# Fitting a minibinder to a KOW domain

A tyrosine sits on one strand of the target, a KOW domain-containing protein from Tumebacillus, near leucines and a pair of helical phenylalanines. Glutamines and a glycine-containing loop give the site its polar side. A 92-residue minibinder was mutated against this surface. Every structure and outcome here came from computation, with no assay behind it.

Target: MRPHLGQIVLVTQGKETGNYAVIVGIPGPKTVLLADGAKRKSDAPKRKNLAHIQLLPHRDEVLTAELEQKGQVQNALLRGCLNRFKRSFVQSNDEAKRGSDLSGER

Starting binder: DEEEDDEDNEFSDENLREAFDMLRRRARNAPESEAEQVARDAFNFVMRRSRGQGLAEPSAARRAKNLRAFALVFMHSRMMARQEEERRRRQQ

Predicted structure:
Amino acid sequence: MRPHLGQIVLVTQGKETGNYAVIVGIPGPKTVLLADGAKRKSDAPKRKNLAHIQLLPHRDEVLTAELEQKGQVQNALLRGCLNRFKRSFVQSNDEAKRGSDLSGER
Amino acid sequence: DEEEDDEDNEFSDENLREAFDMLRRRARNAPESEAEQVARDAFNFVMRRSRGQGLAEPSAARRAKNLRAFALVFMHSRMMARQEEERRRRQQ
Repeated sequence: MRPHLGQIVLVTQGKETGNYAVIVGIPGPKTVLLADGAKRKSDAPKRKNLAHIQLLPHRDEVLTAELEQKGQVQNALLRGCLNRFKRSFVQSNDEAKRGSDLSGER
Repeated sequence: DEEEDDEDNEFSDENLREAFDMLRRRARNAPESEAEQVARDAFNFVMRRSRGQGLAEPSAARRAKNLRAFALVFMHSRMMARQEEERRRRQQ
């Protein structure tokens, strides 16, 4: 999988390990710029090697268009994108668990 | 600056790549109920390699964060594999 602007990633090494972020820049073939609209604001993104993240097949269309057209994005849009993703991911796991645990309803 | 990234990094790029490849391969066959054990196996691999290479051992707090991240990698890889299987099944 290749990195894309507006793509959601999971940080897998460093102080922010376990946090989700959005690719807001691609300065080189092995490097991305990450922001989350909170700790890592869009005007001060963090450079990360691809080896320190897990790319996810999730891309926000509005956020991607903003990045491609203006080269920047609002922090509120970043926070909203990540919050919607986290809720969707949690819900998918809860539904899969409940569907497979037919005898464990307590 | 690149200095912050170096100070934050506990594992070599090669060790992480190998561990995540293990997680992705296992995600095709292992059930979600095994996510913690699969993540622990991959993390133990990284820790053993890092120790043999003379790298410092991370704190307990950092180990907990790393294990959670590895479990999340497995869970996302599993969901992607299940979505691919569902797509193929629909096309039959």

At the outset, the binder's N-terminal loop and helix 1 lay against the target's Q13 loop and H52. Helix 3 crossed the target's L10, Y20, Q54 and F89. Each round mutated the parent sequence, the best binder up to that point.

## Helix 3 and the N-terminal loop

In round 1, A69G with L72M decreased the binder's predicted affinity. M72 kept the target's L10 but traded F89 for G18 and Y20, while G69 grazed less of the target than alanine had. Glycine tends to destabilize helices, which may have contributed. The starting sequence stayed.

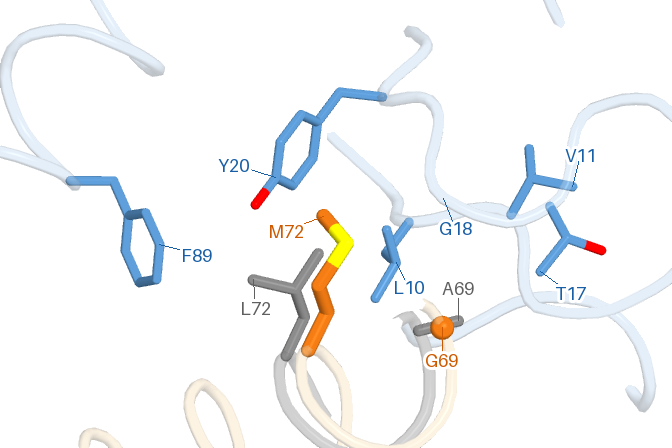
L72M and A69G near target L10, T17, Y20 and F89, with old side chains gray, new ones orange and target residues blue. The close-ups each come from a single predicted structure, whose polar contacts are dashed; the discussion ignores those that don't recur across predictions.

D8E and R62Y, in round 2, were computed to be on par with the parent sequence and were not kept. E8 left the target's G14 and K15, and Y62 lost arginine's hydrogen bond to the G14 backbone. The binder's E7 moved against K15, perhaps compensating.

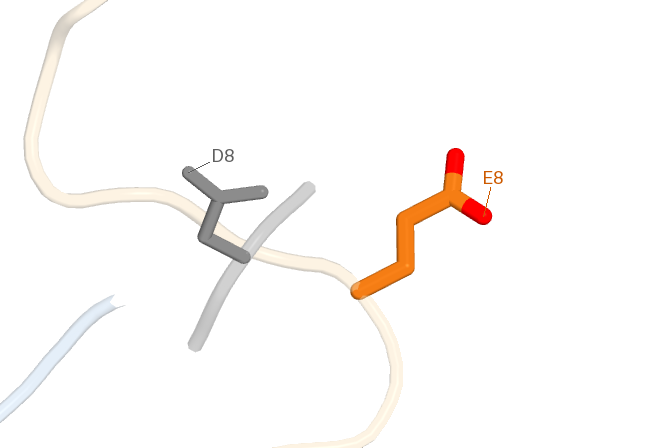
D8E, with the old binder overlaid on the new pose and no target residue close enough to draw.

When round 3 introduced E10T and V73Y, the prediction was improved binding. T10 lost a backbone hydrogen bond to the target's Q13. Y73 kept valine's contact with the target's Q54, reached T12 and added a backbone hydrogen bond to Q54, to which the binder's S77 also bonded. The ring plausibly filled this space better, though the mutations were not separated. Both entered the parent sequence.

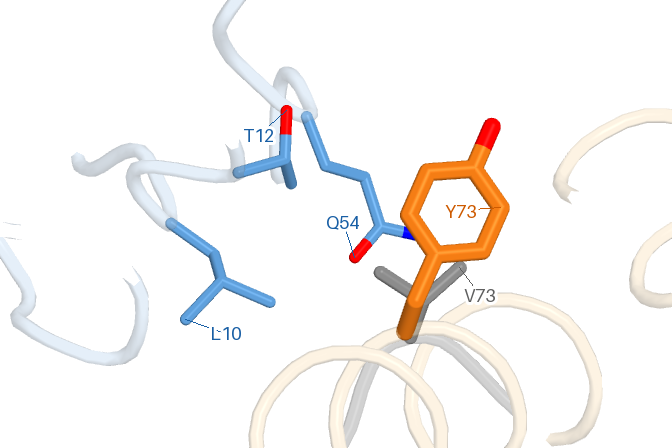
V73Y beside target L10, T12 and Q54.

Under E3D and A60P, in round 4, predicted affinity hardly moved. The binder's E3 had been near the like-charged target E16, whereas D3 bonded to the backbone of N49. Position 60 stayed off the target, and the binder's Y73 lost T12. Neither mutation was retained.

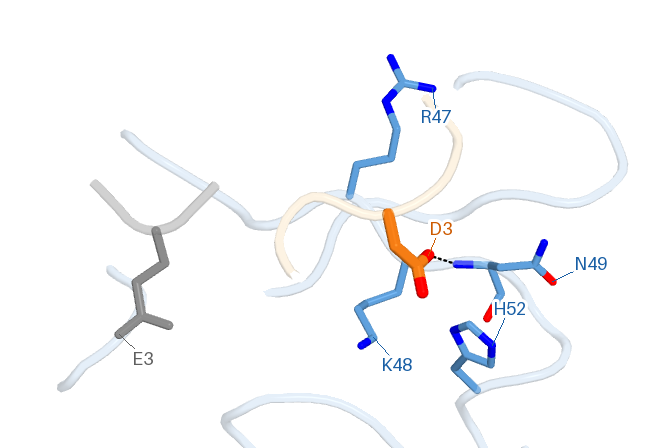
E3D near target R47, K48, N49 and H52, with the old binder overlaid on the new pose.

Round 5 paired E3D with A71M and flagged a large predicted loss of affinity. No reliable complex emerged, and the pair was dropped. Since E3D had just been tolerated, suspicion fell on M71. Alanine there had no stable target contact, so the extra bulk may have disturbed the binder's own fold.

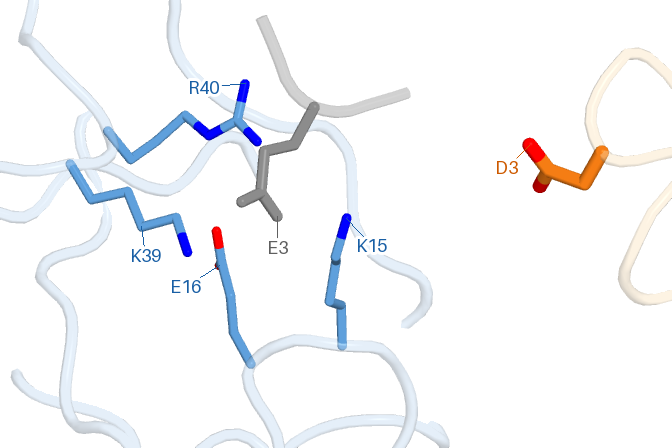
E3D near target K15, E16, K39 and R40, with the variant overlaid on the earlier pose.

The round 6 variant, N9L with R62I, was expected to bind far less tightly and was discarded. L9 still met the target's Q13, but I62 lost arginine's light touch on G14 and K15. The binder shifted, gaining a salt bridge from its E4 to the target's K48 while its Y73 and S77 lost their hydrogen bonds to Q54.

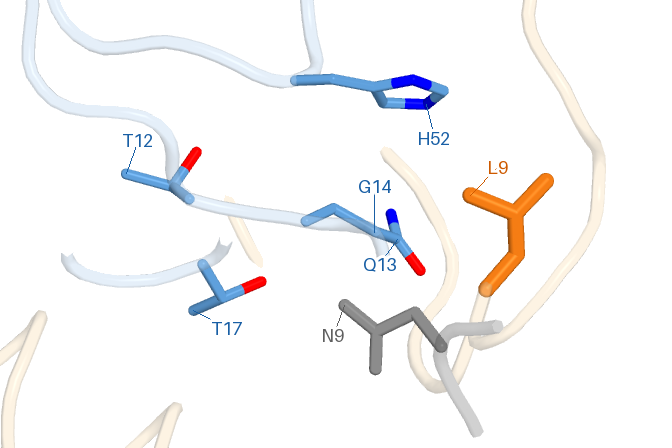
N9L near target T12, Q13, G14, T17 and H52.

In round 7, E3D with R62Q left modelled affinity about the same and was not adopted. D3 made no lasting contact, while Q62 hydrogen-bonded to the target's T17 and G14 backbone. This pose also shifted and lost the Q54 bonds, but new bonds along the target's Q13 loop may have offset that.

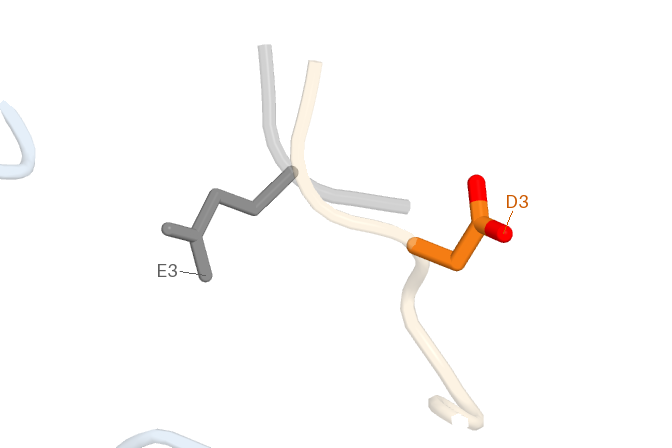
E3D, with the old binder overlaid on the new pose and no target residue within drawing range.

## Helix 1 and its surroundings

Round 8's F20K and Q83R gave a likely far poorer binder, with no dependable pose, and were rejected. The binder's F20 had rested against the target's T12, and Q83 had brushed P57. A charge at either uncharged contact could have been costly.

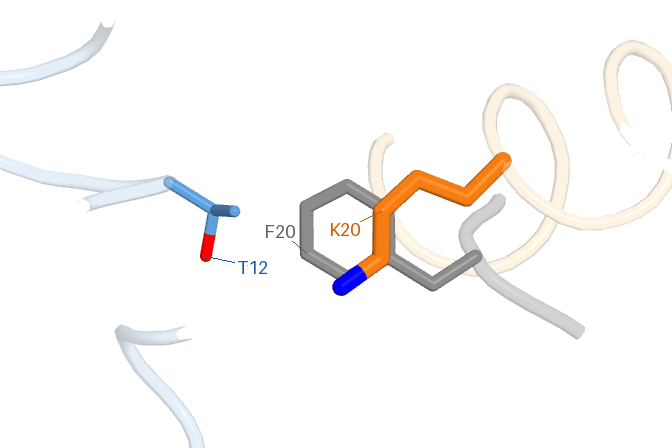
F20K beside target T12.

With E3L and N9R, in round 9, the computed verdict was severe impairment. The model could not place the binder with confidence, so the parent sequence stood. The binder's N9 had lain against the target's Q13, where a long cation may fit poorly, although E3L could share the blame.

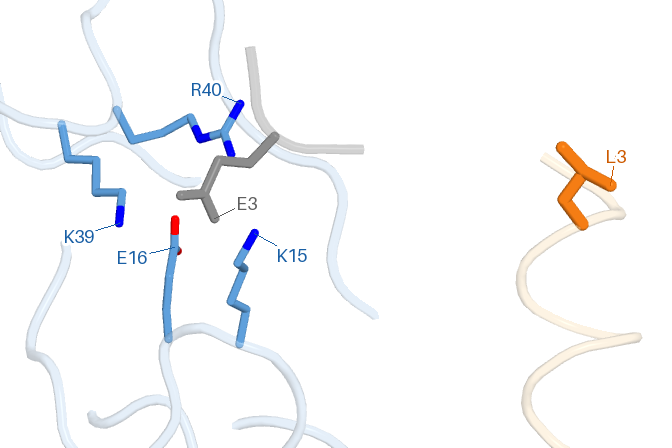
E3L near target K15, E16, K39 and R40, with the variant overlaid on the earlier pose.

Under round 10's E2D and F20L, predicted affinity rose. Where E2 had made no lasting contact, D2 formed a backbone hydrogen bond with the target's R47, and the binder's T10 gained one with Q13. L20 only skimmed the target's T12 and A51, so a smaller hydrophobe may have let the nearby loop settle. Both mutations were carried forward.

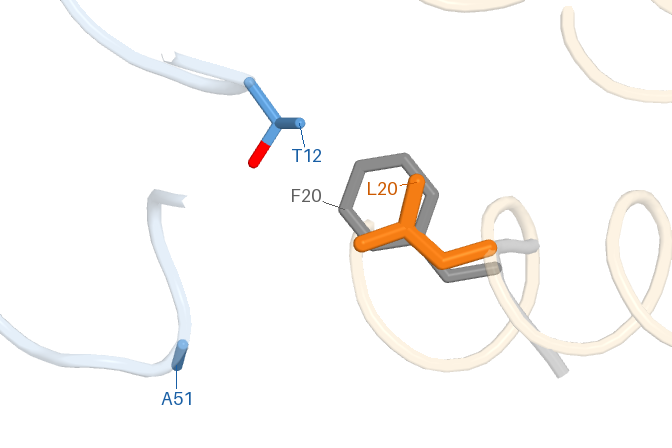
F20L beside target T12 and A51.

## The aromatic patch and its rim

Round 11, H76N with M79K, raised the prospect of a large affinity loss, and the modelled complex became unreliable. The binder's H76 had hydrogen-bonded to the target's Y20 while fitting against Y20, L56 and F89, and M79 had also covered F89. Removing the ring and adding a charge probably spoiled this hydrophobic fit. Neither was kept.

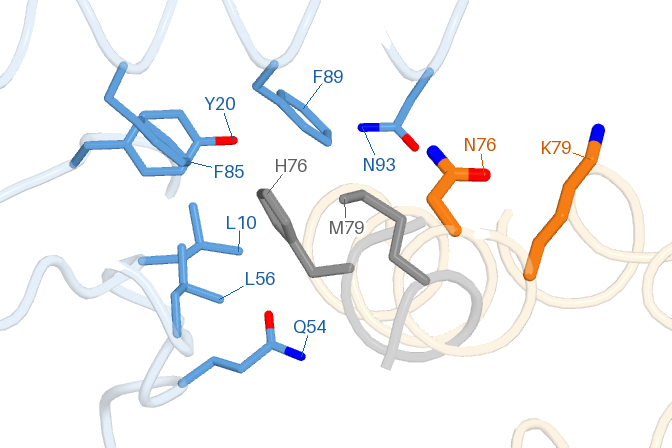
H76N and M79K near target Y20, L56, F85 and F89, with the variant overlaid on the earlier pose.

L16Y with R68K, in round 12, was predicted to bind much less tightly and was set aside without a credible pose. The binder's L16 had nestled against the target's Q13 and H52, where tyrosine may be too large. R68 had only grazed the target's G18 and N19.

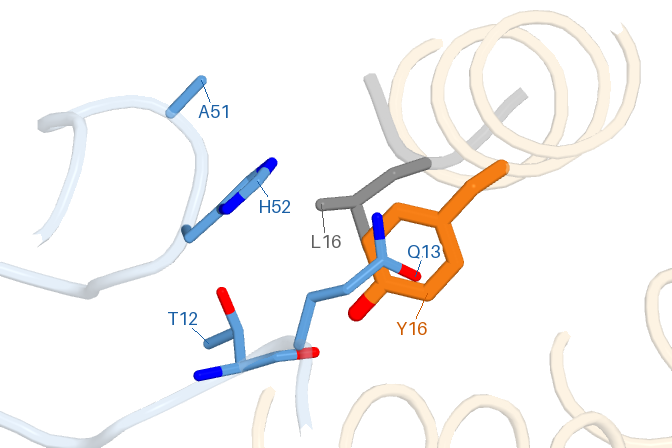
L16Y near target T12, Q13, A51 and H52, with the variant overlaid on the earlier pose.

In round 13, D2E and Y73L decreased predicted affinity. E2 lost the backbone bond to the target's R47. L73 still touched the target's Q54 but lost T12 and the backbone bond, and the binder's S77 let go of Q54. A new bond from the binder's R24 to Q54 apparently did not compensate. The parent sequence was unchanged.

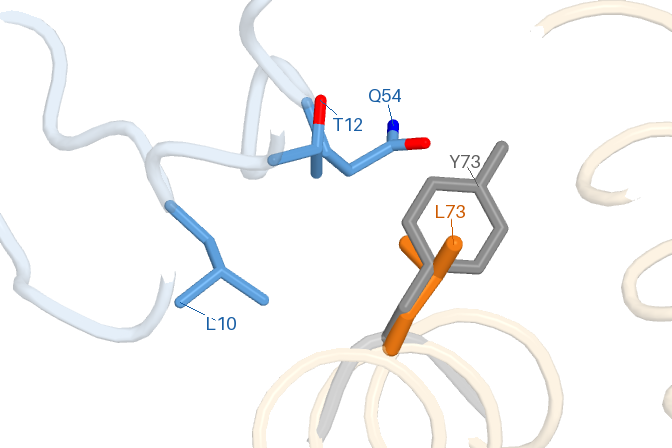
Y73L beside target L10, T12 and Q54.

D13S and L72Y, in round 14, made a likely much weaker binder that could not be reliably placed and was dropped. The binder's D13 had hydrogen-bonded to the target's H52, and L72 had sat against L10 and Y20. Serine may have fallen short, or tyrosine may have crowded the patch.

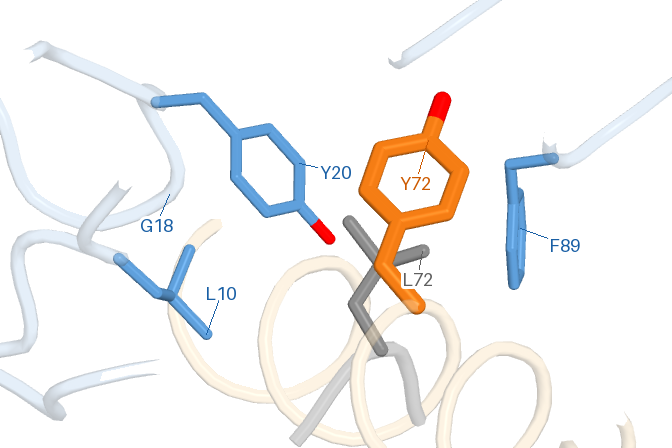
L72Y near target L10, G18, Y20 and F89.

When round 15 introduced R63K and Y73V, the prediction was greatly impaired binding, with no trustworthy pose. The binder's R63 had no stable target contact, so losing the ring against the target's T12 and Q54 seemed the likelier cause. Yet the starting design had docked with valine, and the contacts do not explain so large a drop. The pair was rejected.

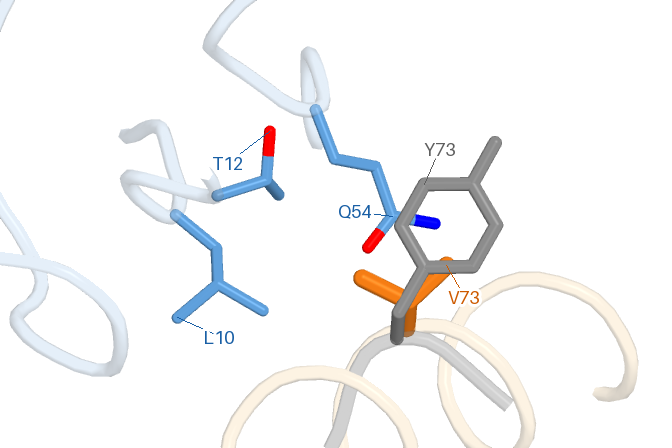
Y73V beside target L10, T12 and Q54.

## The polar contacts at H52 and Q54

Under E32N and S77Q, in round 16, computed affinity fell steeply, and the variant was discarded with its placement uncertain. The binder's E32 had only brushed the target's N93, whereas S77 had hydrogen-bonded to Q54. Glutamine can also make hydrogen bonds, but may have been too long here.

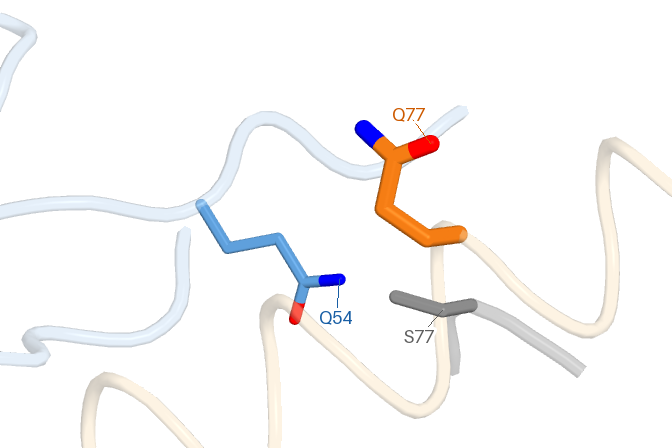
S77Q beside target Q54, with the variant overlaid on the earlier pose.

Round 17's N9Q and D13L signalled a large predicted affinity loss and were not retained. The binder docked differently. Q9 left the target's Q13 and G14 for L55 and the backbone of L50 and I53, while L13 lay against M1 and P57. Leucine cannot make aspartate's bond to the target's H52, which may have helped fix the original orientation.

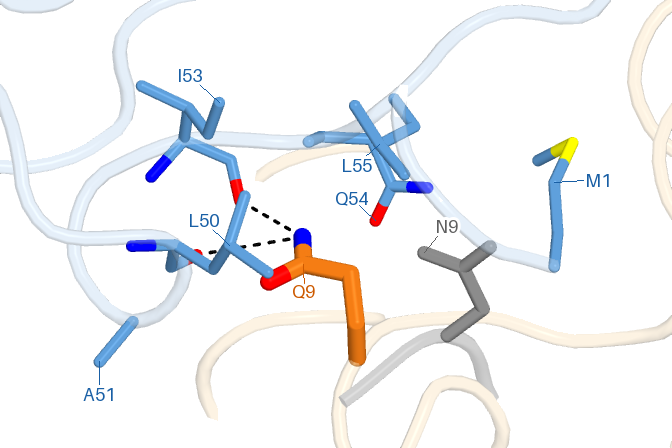
N9Q near target M1, L50, I53 and L55, with the old binder overlaid on the new pose.

The round 18 variant, N66S with Y73F, was expected to bind about as tightly as the parent sequence, which stayed. S66 still skimmed the target's T17 but no longer T12. F73 also lost T12 but kept its contact and backbone bond with Q54, suggesting that the ring mattered more than the hydroxyl.

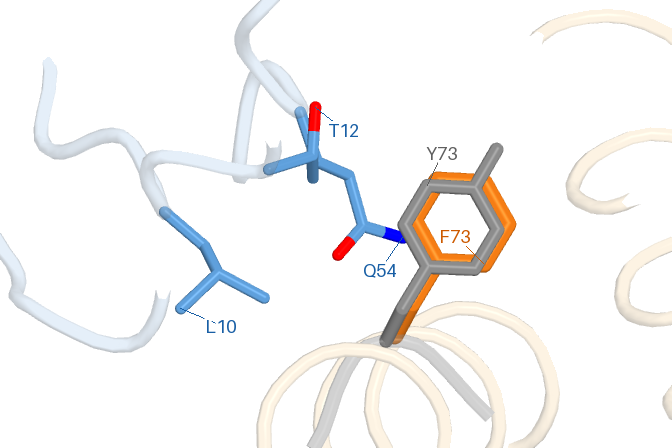
Y73F beside target L10, T12 and Q54.

## What the target wants

The best design came from round 10 and carried E2D, E10T, F20L and V73Y. Its interface was confidently modelled, and it was predicted to bind far better than the start.

Final binder: DDEEDDEDNTFSDENLREALDMLRRRARNAPESEAEQVARDAFNFVMRRSRGQGLAEPSAARRAKNLRAFALYFMHSRMMARQEEERRRRQQ

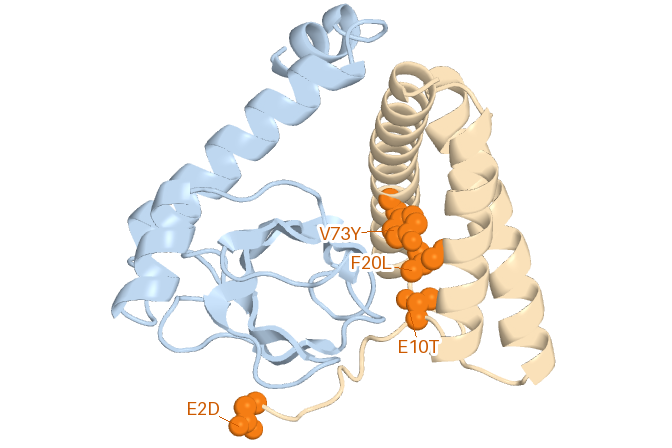
The final complex, with the target pale blue, the binder pale orange and side chains that differ from the start as orange spheres.

Because mutations came in pairs, individual preferences remain inferences. On helix 3, the predictions favor an aromatic ring at 73 and a small hydrogen-bonding residue at 77, both facing the target's Q54. They favor leucine at 72, histidine at 76 and methionine at 79 over the target's L10, Y20 and F89 patch.

Along the target's Q13 loop and H52, they favor the binder's N9, backbone bonds from 10 and 11, aspartate at 13, and leucines at 16 and 20. Aspartate at 2 accompanied a backbone bond to the target's R47. Binder positions 3, 8, 60, 62 and 66 tolerated some substitutions.

The predictions argue against lysine at binder positions 20 or 79, bulkier residues at 9, 16, 71, 72 or 77, glycine at 69, and giving up D13 or the ring at 73.